Nanobody side chains at the surface of ribosomal protein uL23

The target, large ribosomal subunit protein uL23: MPSFDPRDLADLVRRPIVTEKATILMEQNKYTFEVIPKASKPEIKAAIEDLFQVKVVKVNTNLPPRKKRRVGKFIGYKPQYKRAIVTVAPGDEDKIRQVLFPEV

The starting nanobody (VHH), 116 residues long: EVQLVESGGGLVQAGGSLRLSCAASGSISSALAVGWYRQAPGKQRVVVASIWSSDFKLYSNSVKGRFTISRDNAKNTVYLQMNSLKPEDTAVYYCWLFRGATDYYWGQGTQVTVSS

Predicted complex (target, then binder):
């Protein structure tokens, strides 16, 4: 496992994702985050465990398709970020929910 | 340890505006999230708004479009601009800062009262 500085961990996790689907997943103890695209599953697990003091049992990631952006004669892509769905061990729910979601 | 001191609360008419400030004794730029929650008498506290390390701003549905969160990292200060205030916004507003589970801080609060 790579060693992580706490400040590097804060840079890895960008924001929570609070869509309706993400909110439904919270009932299954699954929490969705936007992370940097280069973050690996072990890095995401380590970041969440350290930041929230929870045990992570599973990490699923998805890198959404890039959206095209036209700038003059050039076609490029908007910056995109990886989505991570983190499954937290039973009993650790309150440690993560109390920080993340204003309407929970 | 970080100390948080809220200011800017008070009595205001419905439809009015207030700007809350939260001065931190330590760096807010290293925090994963900073924000505001409120607690009305006899109610559970609810998170109102937060600003994340990516500058992503998250608002509760009840305040979206009316409240704006911002920060000044150089001054270690978080702001909440509250416009179009309603009587249901009456509460004690608390600033909070999260760096991780062992570094979660909140202040003593500032009273906001909105009269009709």
């Amino acid at each position: 496992m790579p060693s992580f500085d706490p400040r590097d961990l804060a840079d890895l996790v960008r924001r929570p994702i609070v869509t309706e689907k993400a909110t439904i997943l919270m009932e299954q103890n699954k929490y969705t985050f936007e992370v940097i695209p280069k973050a690996s599953k072990p890095e995401i697990k380590a970041a969440i465990e350290d930041l929230f003091q929870v045990k992570v049992v599973k990490v699923n990631t998805n890198l959404p398709p890039r959206k095209k952006r036209r700038v003059g004669k050039f076609i490029g892509y908007k910056p995109q970020y990886k989505r991570a769905i983190v499954t937290v061990a039973p009993g650790d729910e309150d440690k993560i929910r109390q920080v993340l979601f204003p309407e929970v | 340890e970080v100390q948080l001191v809220e200011s800017g609360g008070g009595l205001v008419q419905a439809g009015g505006s207030l700007r809350l400030s939260c001065a931190a004794s330590g760096s807010i730029s290293s925090a994963l999230a900073v924000g505001w929650y409120r607690q009305a008498p006899g109610k559970q506290r609810v998170v109102v708004a937060s600003i994340w390390s990516s500058d992503f701003k998250l608002y509760s549905n009840s305040v979206k479009g009316r409240f704006t969160i911002s920060r000044d990292n150089a001054k270690n200060t978080v702001y909440l601009q509250m416009n179009s205030l309603k009587p249901e916004d009456t509460a004690v507003y608390y600033c909070w800062l999260f760096r991780g589970a062992t570094d979660y801080y909140w202040g003593q609060g500032t009273q906001v009262t909105v009269s009709s």

The site on the target takes in a helical stretch from Pro6 to Asp11, the residues from Val13 to Val18, a patch from Asp50 to Gln53, and the tail from Gln98 to Glu103. Numbering runs sequentially along each chain and follows no antibody scheme. Every structure and every verdict on binding here comes from computation, and none from measurement.

Each mutant is made from, and compared with, the best design so far, called the reference. Swaps always refer to the nanobody, which is the binder.

1. What does Leu58Met/Gly100Ile do to the starting design? Leu58 in CDR2 rests against target Val18 and Pro102, while Gly100 in CDR3 only grazes target Leu51. The modelled interface deteriorates, and the reference stays. The mutant has no reliable placement on the target, so there are no new contacts to read. Either the more flexible methionine or the much bulkier isoleucine could be responsible.

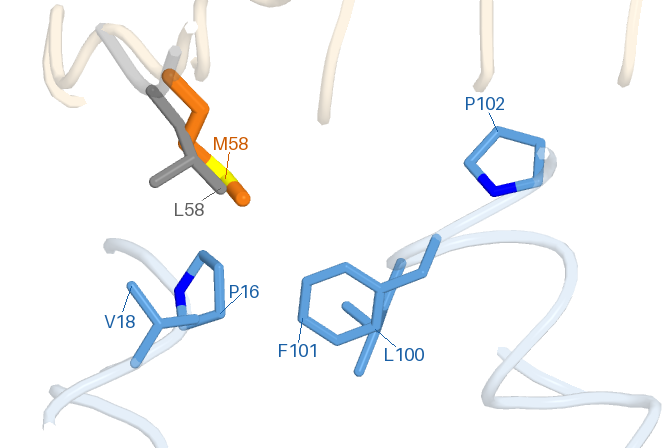
Leu58Met near target Pro16, Val18 and Pro102, with the old side chain in gray, the new one in orange and target residues in blue. Each close-up shows one of several predicted models, with close polar atoms joined by dashes; the text counts only contacts that most of the models share.

2. How does Ser53Arg/Gly100Thr fare? Ser53 in CDR2 skims target Ala10, Val13 and Arg14, and Gly100 skims target Leu51. The pair is predicted to strengthen binding and becomes the reference. Arg53 forms a salt bridge with target Asp11, and Thr100 packs against target Leu51. Binder Phe56 also gains contact with target Pro16, and binder Thr102 with target Gln53. A long cation reaching an acid and a small side chain meeting a leucine could both help, so the credit cannot be divided.

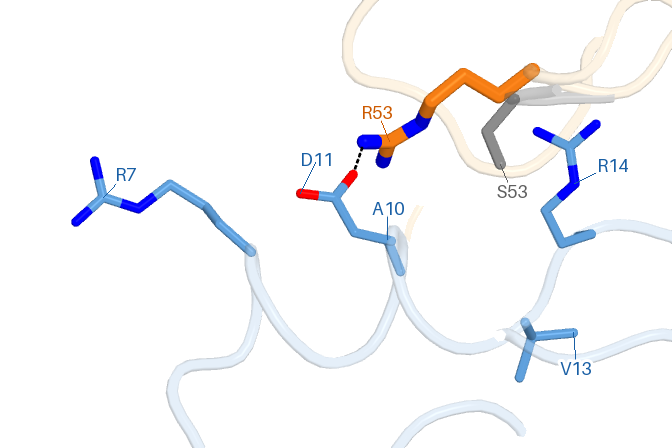
Ser53Arg beside target Arg7, Ala10, Asp11, Val13 and Arg14.

3. What follows from Trp52Ile? In CDR2, Trp52 lies against target Arg15, Pro16 and Leu100. The modelled interface deteriorates sharply, and the swap is dropped. No dependable pose emerges. The broad indole ring can span several residues at once, and in this setting nothing seems to make up for isoleucine's smaller surface.

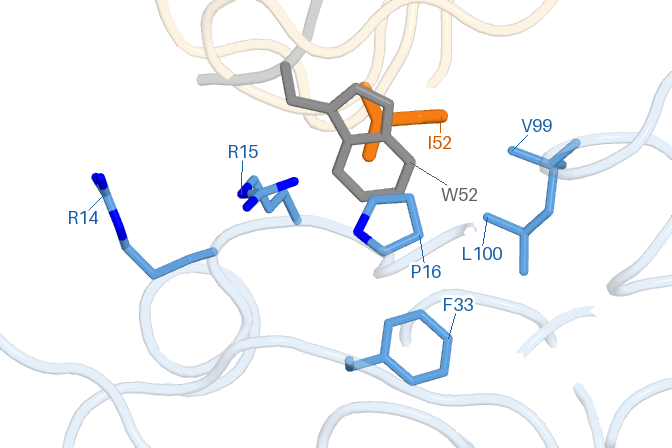
Trp52Ile with target Arg15, Pro16 and Leu100.

4. Where does Phe56Met lead? The ring of Phe56, also in CDR2, sits on target Arg15 and Pro16. Binding is predicted to weaken greatly, so the reference is unchanged. The mutant cannot be placed with confidence. Methionine is hydrophobic too, but it lacks the flat, rigid face that probably suits an arginine and a proline.

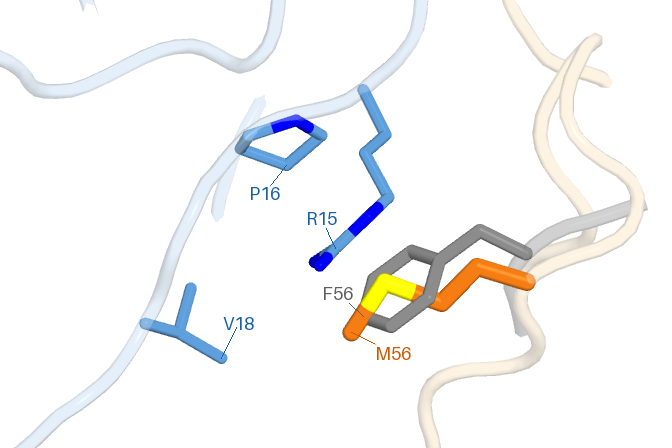
Phe56Met next to target Arg15, Pro16 and Val18.

5. What is the effect of Leu58Phe? Leu58 still touches target Val18 and Pro102. The modelled interface holds about level, and the swap is not kept. Phe58 retains the Pro102 contact but not the one with Val18. Elsewhere, binder Tyr37 gains a hydrogen bond to the backbone of target Gln98, and binder Trp96 meets target Val99. These gains and the loss may roughly cancel.

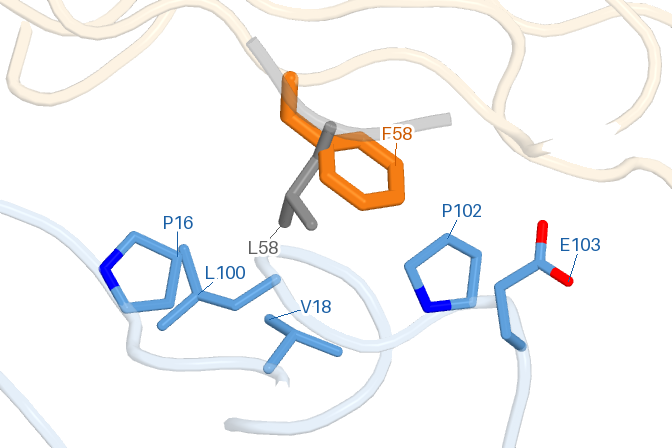
Leu58Phe among target Val18, Leu100 and Pro102.

6. How does the complex respond to Phe98Met? Phe98 in CDR3 nestles against target Phe52, Val99 and Leu100. A large deterioration of the modelled interface follows, and Phe98 stays. The mutant yields no trustworthy pose. The ring presumably fills this hydrophobic cluster better than a slender, mobile methionine can.

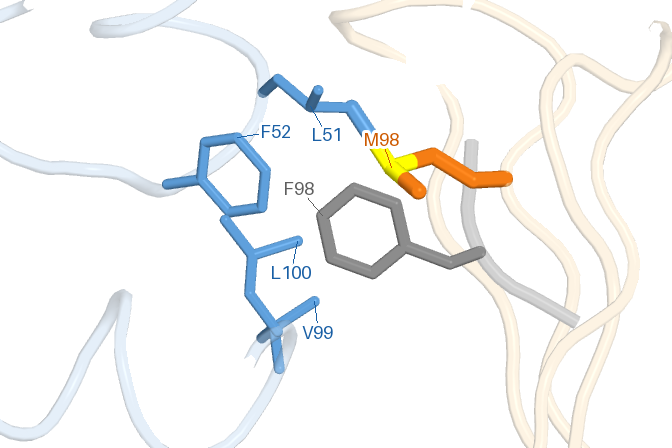
Phe98Met facing target Leu51, Phe52, Val99 and Leu100.

7. What comes of Arg53Thr/Ser54Gln? Arg53 holds the salt bridge with target Asp11, while Ser54 leans on target Arg14 and hydrogen-bonds to its backbone. The mutant is predicted to weaken binding severely and is set aside. Its position on the target is uncertain. Threonine has no charge to offer Asp11, and glutamine may be too long for serine's close hydrogen bond, but the two effects cannot be separated.

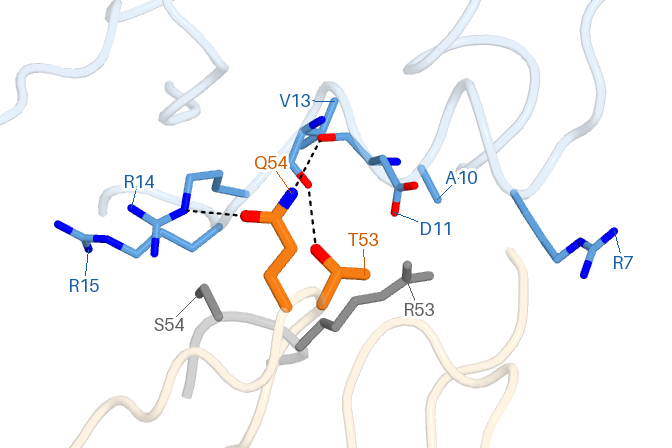
Arg53Thr/Ser54Gln alongside target Asp11, Arg14 and Arg15.

8. What does Phe56Tyr bring? Phe56 covers target Arg15 and Pro16. Predicted binding is essentially unchanged, and the reference keeps phenylalanine. Tyr56 stays against Arg15, though the Pro16 contact drops out. Set beside the methionine mutant, this suggests that the aromatic ring matters and that an added hydroxyl is tolerated.

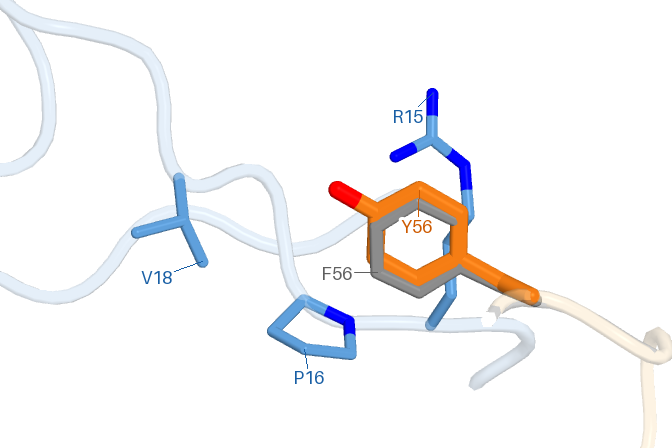
Phe56Tyr with target Arg15, Pro16 and Val18.

9. How does Phe56Leu/Tyr59Glu turn out? Phe56 rests on target Arg15 and Pro16, whereas Tyr59 in CDR2 merely brushes target Pro102. The modelled interface deteriorates badly, and neither swap is carried forward. No convincing pose is found. Loss of the ring at 56 would fit the earlier mutants, although a new negative charge near a tail bearing target Glu103 could also contribute.

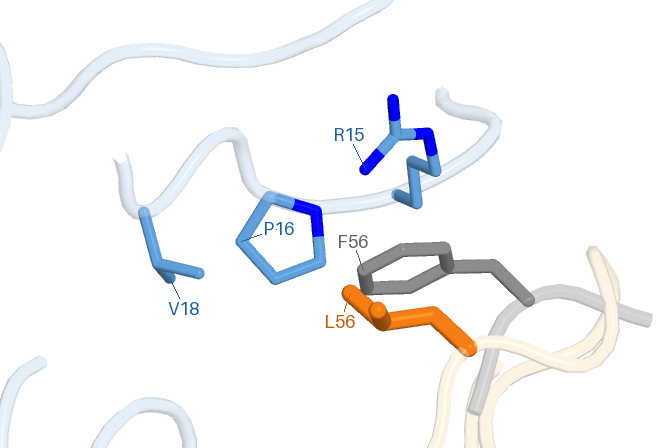
Phe56Leu near target Arg15, Pro16 and Val18.

10. What happens with Tyr59Phe/Trp96Lys? Tyr59 has only its light touch on target Pro102, and Trp96 in CDR3 lies against target Leu100. This pair is predicted to weaken binding, leaving the reference in place. The nanobody shifts, with Phe59 just reaching target Glu103 and Lys96 just reaching target Gln98. Binder Leu32 picks up target Phe52 and Val99, and the backbone of binder Ala101 hydrogen-bonds to target Gln98. However, binder Trp52, Leu58 and Phe98 lose target Arg15, Val18 and Phe52, respectively. A lysine in place of a large hydrophobic ring is a plausible cause, though it is not tested alone.

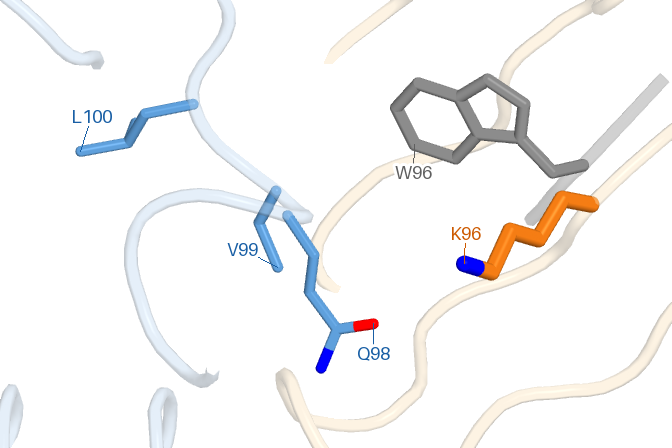
Trp96Lys beside target Gln98, Val99 and Leu100.

11. Where does Leu32Ile/Phe56Ser leave the interface? Leu32 in CDR1 contacts target Leu51, and Phe56 contacts target Arg15 and Pro16. Predicted binding weakens a great deal, and the mutant is discarded. It has no well-defined pose. Serine removes nearly all the packing surface at 56, which may be explanation enough, so little can be concluded about isoleucine at 32.

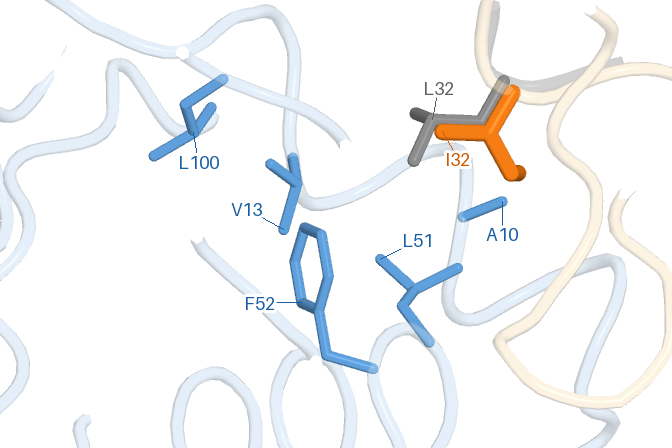
Leu32Ile among target Ala10, Val13, Leu51 and Phe52.

12. What does Ala33Ile change? Ala33 in CDR1 makes only glancing contact with target Leu100. The modelled interface improves, and this mutant takes over as the reference. Ile33 itself just grazes target Val99, but binder Arg53 gains a hydrogen bond to the backbone of target Arg7. The isoleucine's own contacts do not explain the gain; its bulk may help position the neighbouring loops.

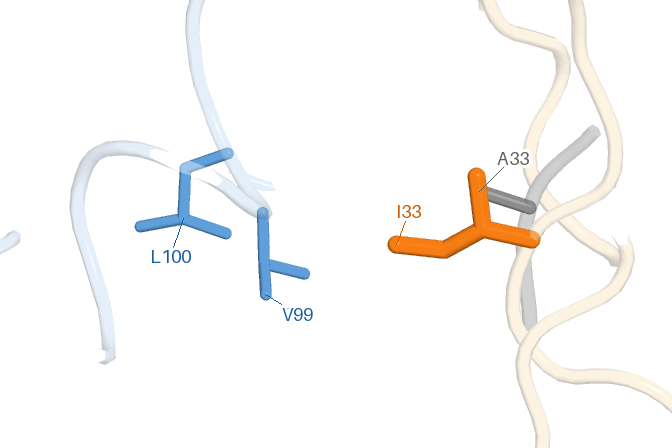
Ala33Ile near target Val99 and Leu100.

13. How does Phe56Met/Thr102Arg compare with the new reference? Phe56 sits on target Arg15 and Pro16, and Thr102 in CDR3 touches target Gln53. The swaps are predicted to weaken binding and are not adopted. Met56 contacts target Arg15, Pro16 and Val18, while Arg102 stays against target Gln53 and forms a salt bridge with target Asp50. Meanwhile, binder Leu32 and Arg53 both lose target Ala10, and Arg53 loses its bond to the target Arg7 backbone. Methionine can evidently be accommodated here, but the missing ring and the looser hold on the helix may outweigh the new ion pair.

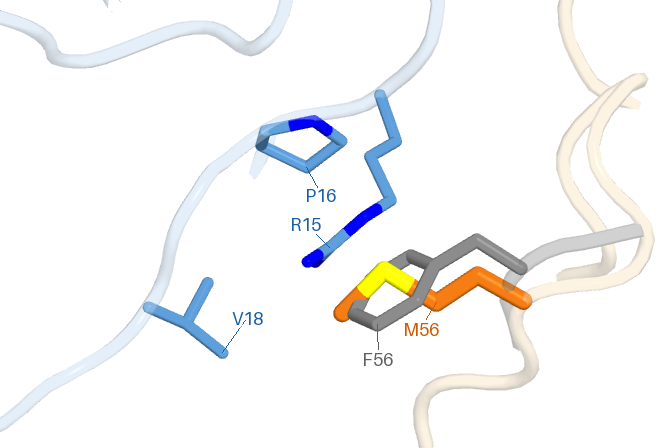
Phe56Met against target Arg15, Pro16 and Val18.

14. What results from Thr100Ala/Ala101Leu? Thr100 rests on target Leu51. Ala101 fits against target Phe52 and Gln53 and makes a backbone-to-backbone hydrogen bond with target Leu51. The modelled interface deteriorates steeply, so both original residues remain. Ala100 only skims target Asp50 and Leu51, and Leu101 lies against Asp50 without the backbone bond. Binder Phe98 gains target Leu51, binder Leu32 loses target Ala10, and binder Arg53 trades its backbone partner from target Arg7 to Ala10. Leucine may be too large to let the backbones meet, though the trimming at 100 could share the blame.

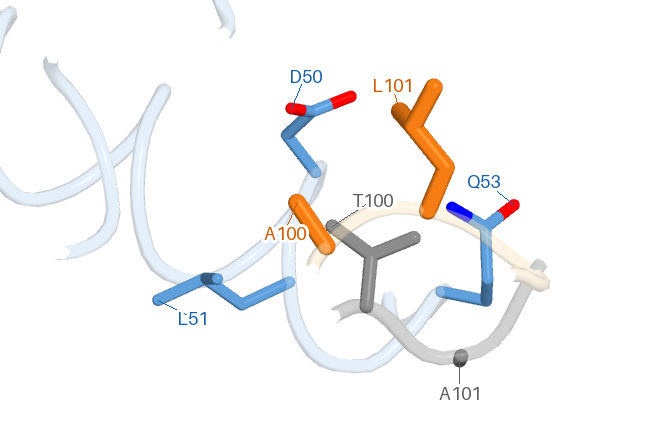
Thr100Ala/Ala101Leu near target Asp50, Leu51 and Gln53, with the old binder laid onto the new pose.

15. What is the effect of Leu58Gln/Thr102Arg? In the reference, Leu58 touches target Val18 and Thr102 touches target Gln53. Binding is predicted to strengthen, making this mutant the reference. Gln58 hydrogen-bonds to the backbone of target Leu100 and lies against target Phe101. Arg102 keeps the contact with target Gln53 and adds a hydrogen bond to it. Both positions appear to have polar partners within reach of a longer side chain, but neither swap is tested on its own.

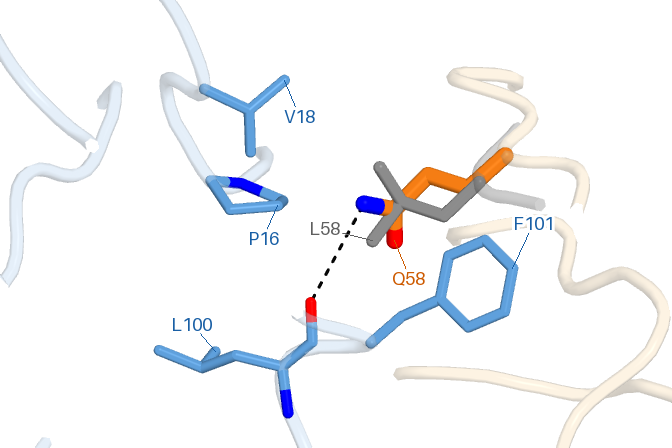
Leu58Gln with target Val18, Leu100 and Phe101.

16. How does this reference respond to Trp52Ile/Phe56Met? Trp52 now spans target Arg14, Arg15, Pro16 and Leu100, and Phe56 shares Arg15 and Pro16 with it. The modelled interface deteriorates drastically, and the pair is rejected. The mutant cannot be positioned reliably. Removing both rings probably strips away much of the cover over this target strand.

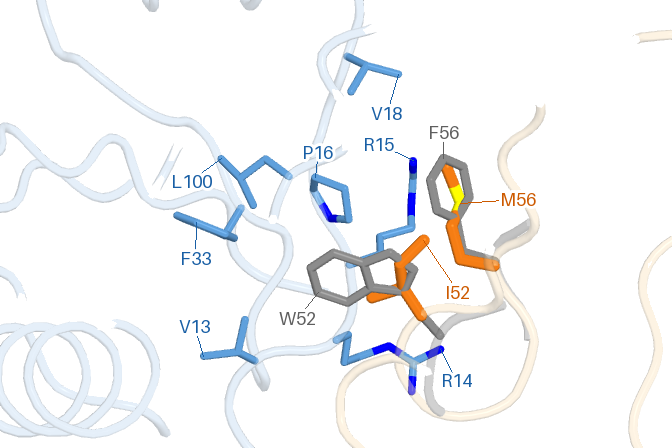
Trp52Ile/Phe56Met near target Arg14, Arg15, Pro16 and Leu100, with the mutant laid onto the earlier design's pose.

17. And what of Trp52Ile alone in the same reference? Trp52 again starts out against target Arg14, Arg15, Pro16 and Leu100. The swap is predicted to weaken binding greatly, and tryptophan stays. Once more there is no credible pose. This swap is thus enough by itself to cause a large loss here, probably through reduced packing, even with binder Phe56 intact.

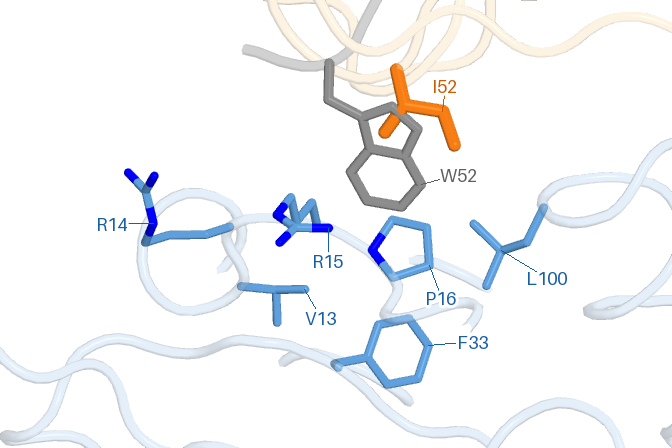
Trp52Ile beside target Arg14, Arg15, Pro16 and Leu100.

18. What does Arg53Ala/Thr100Gly do? Arg53 pairs with target Asp11 and hydrogen-bonds to the target Arg7 backbone, while Thr100 leans on target Leu51. The modelled interface deteriorates, and the reference stands. Ala53 makes no lasting contact with the target, and Gly100 only brushes Leu51. The result mirrors mutant 2 and supports the value of the two side chains together, without showing which matters more.

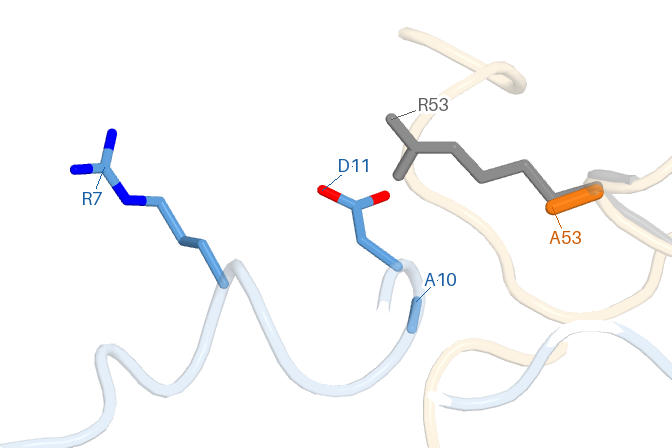
Arg53Ala facing target Arg7, Ala10 and Asp11.

19. How does Trp52Ile/Tyr104Gln fare? Trp52 covers target Arg14, Arg15, Pro16 and Leu100, whereas Tyr104 in CDR3 has no persistent contact with the target. The modelled interface comes out about even, and the reference is retained. Ile52 touches only target Pro16, and Gln104 also stays clear of the target. Binder Ile33 gains packing against target Val99, and binder Arg53 bonds to the backbones of target Ala10 and Val13 instead of Arg7. Binder Leu32 loses target Ala10, and binder Ser54 loses its bond to target Arg14. The rearrangement may compensate for the missing ring, but the contacts do not explain why it accompanies the swap at 104.

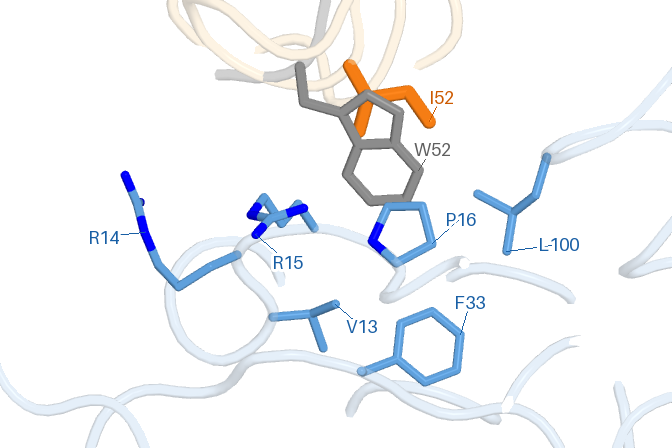
Trp52Ile among target Val13, Arg14, Arg15, Pro16 and Leu100.

The best design overall is mutant 15, which differs from the start by Ala33Ile/Ser53Arg/Leu58Gln/Gly100Thr/Thr102Arg. It is predicted to bind far better than the starting nanobody, although confidence in its modelled interface is only moderate.

Its sequence: EVQLVESGGGLVQAGGSLRLSCAASGSISSALIVGWYRQAPGKQRVVVASIWRSDFKQYSNSVKGRFTISRDNAKNTVYLQMNSLKPEDTAVYYCWLFRTARDYYWGQGTQVTVSS

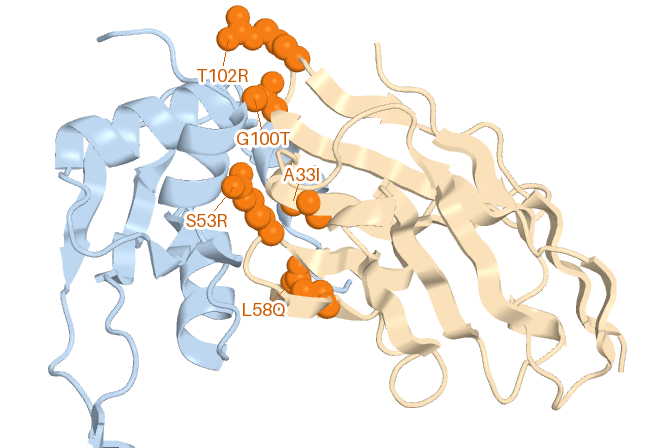
The whole final complex, with the target in pale blue, the binder in pale orange and the side chains that differ from the start as orange spheres.

What does this target want from a binder? The predictions favor aromatic rings at three binder positions: Trp52 and a phenylalanine or tyrosine at 56 over the target's Arg15 and Pro16, and Phe98 against its Phe52 and Val99. Close to the target's backbone they favor small residues, with Ser54 bonding to target Arg14 and Ala101 to target Leu51. Binder Leu32 and Thr100 add packing against that same leucine, and isoleucine is preferred to alanine at 33, perhaps for indirect reasons.

Around this core, the predictions favor long polar side chains with a partner in reach: Arg53 for target Asp11 and the Arg7 backbone, Gln58 for the target Leu100 backbone, and Arg102 for target Gln53. The evidence for these, as for positions 54, 100 and 101, comes from paired swaps.

They argue against non-aromatic residues at 56 and methionine at 98, and against isoleucine at 52, which holds level only in company with Tyr104Gln. More tentatively, they discourage lysine at 96, a short uncharged residue at 53, and added bulk at 54 or 101.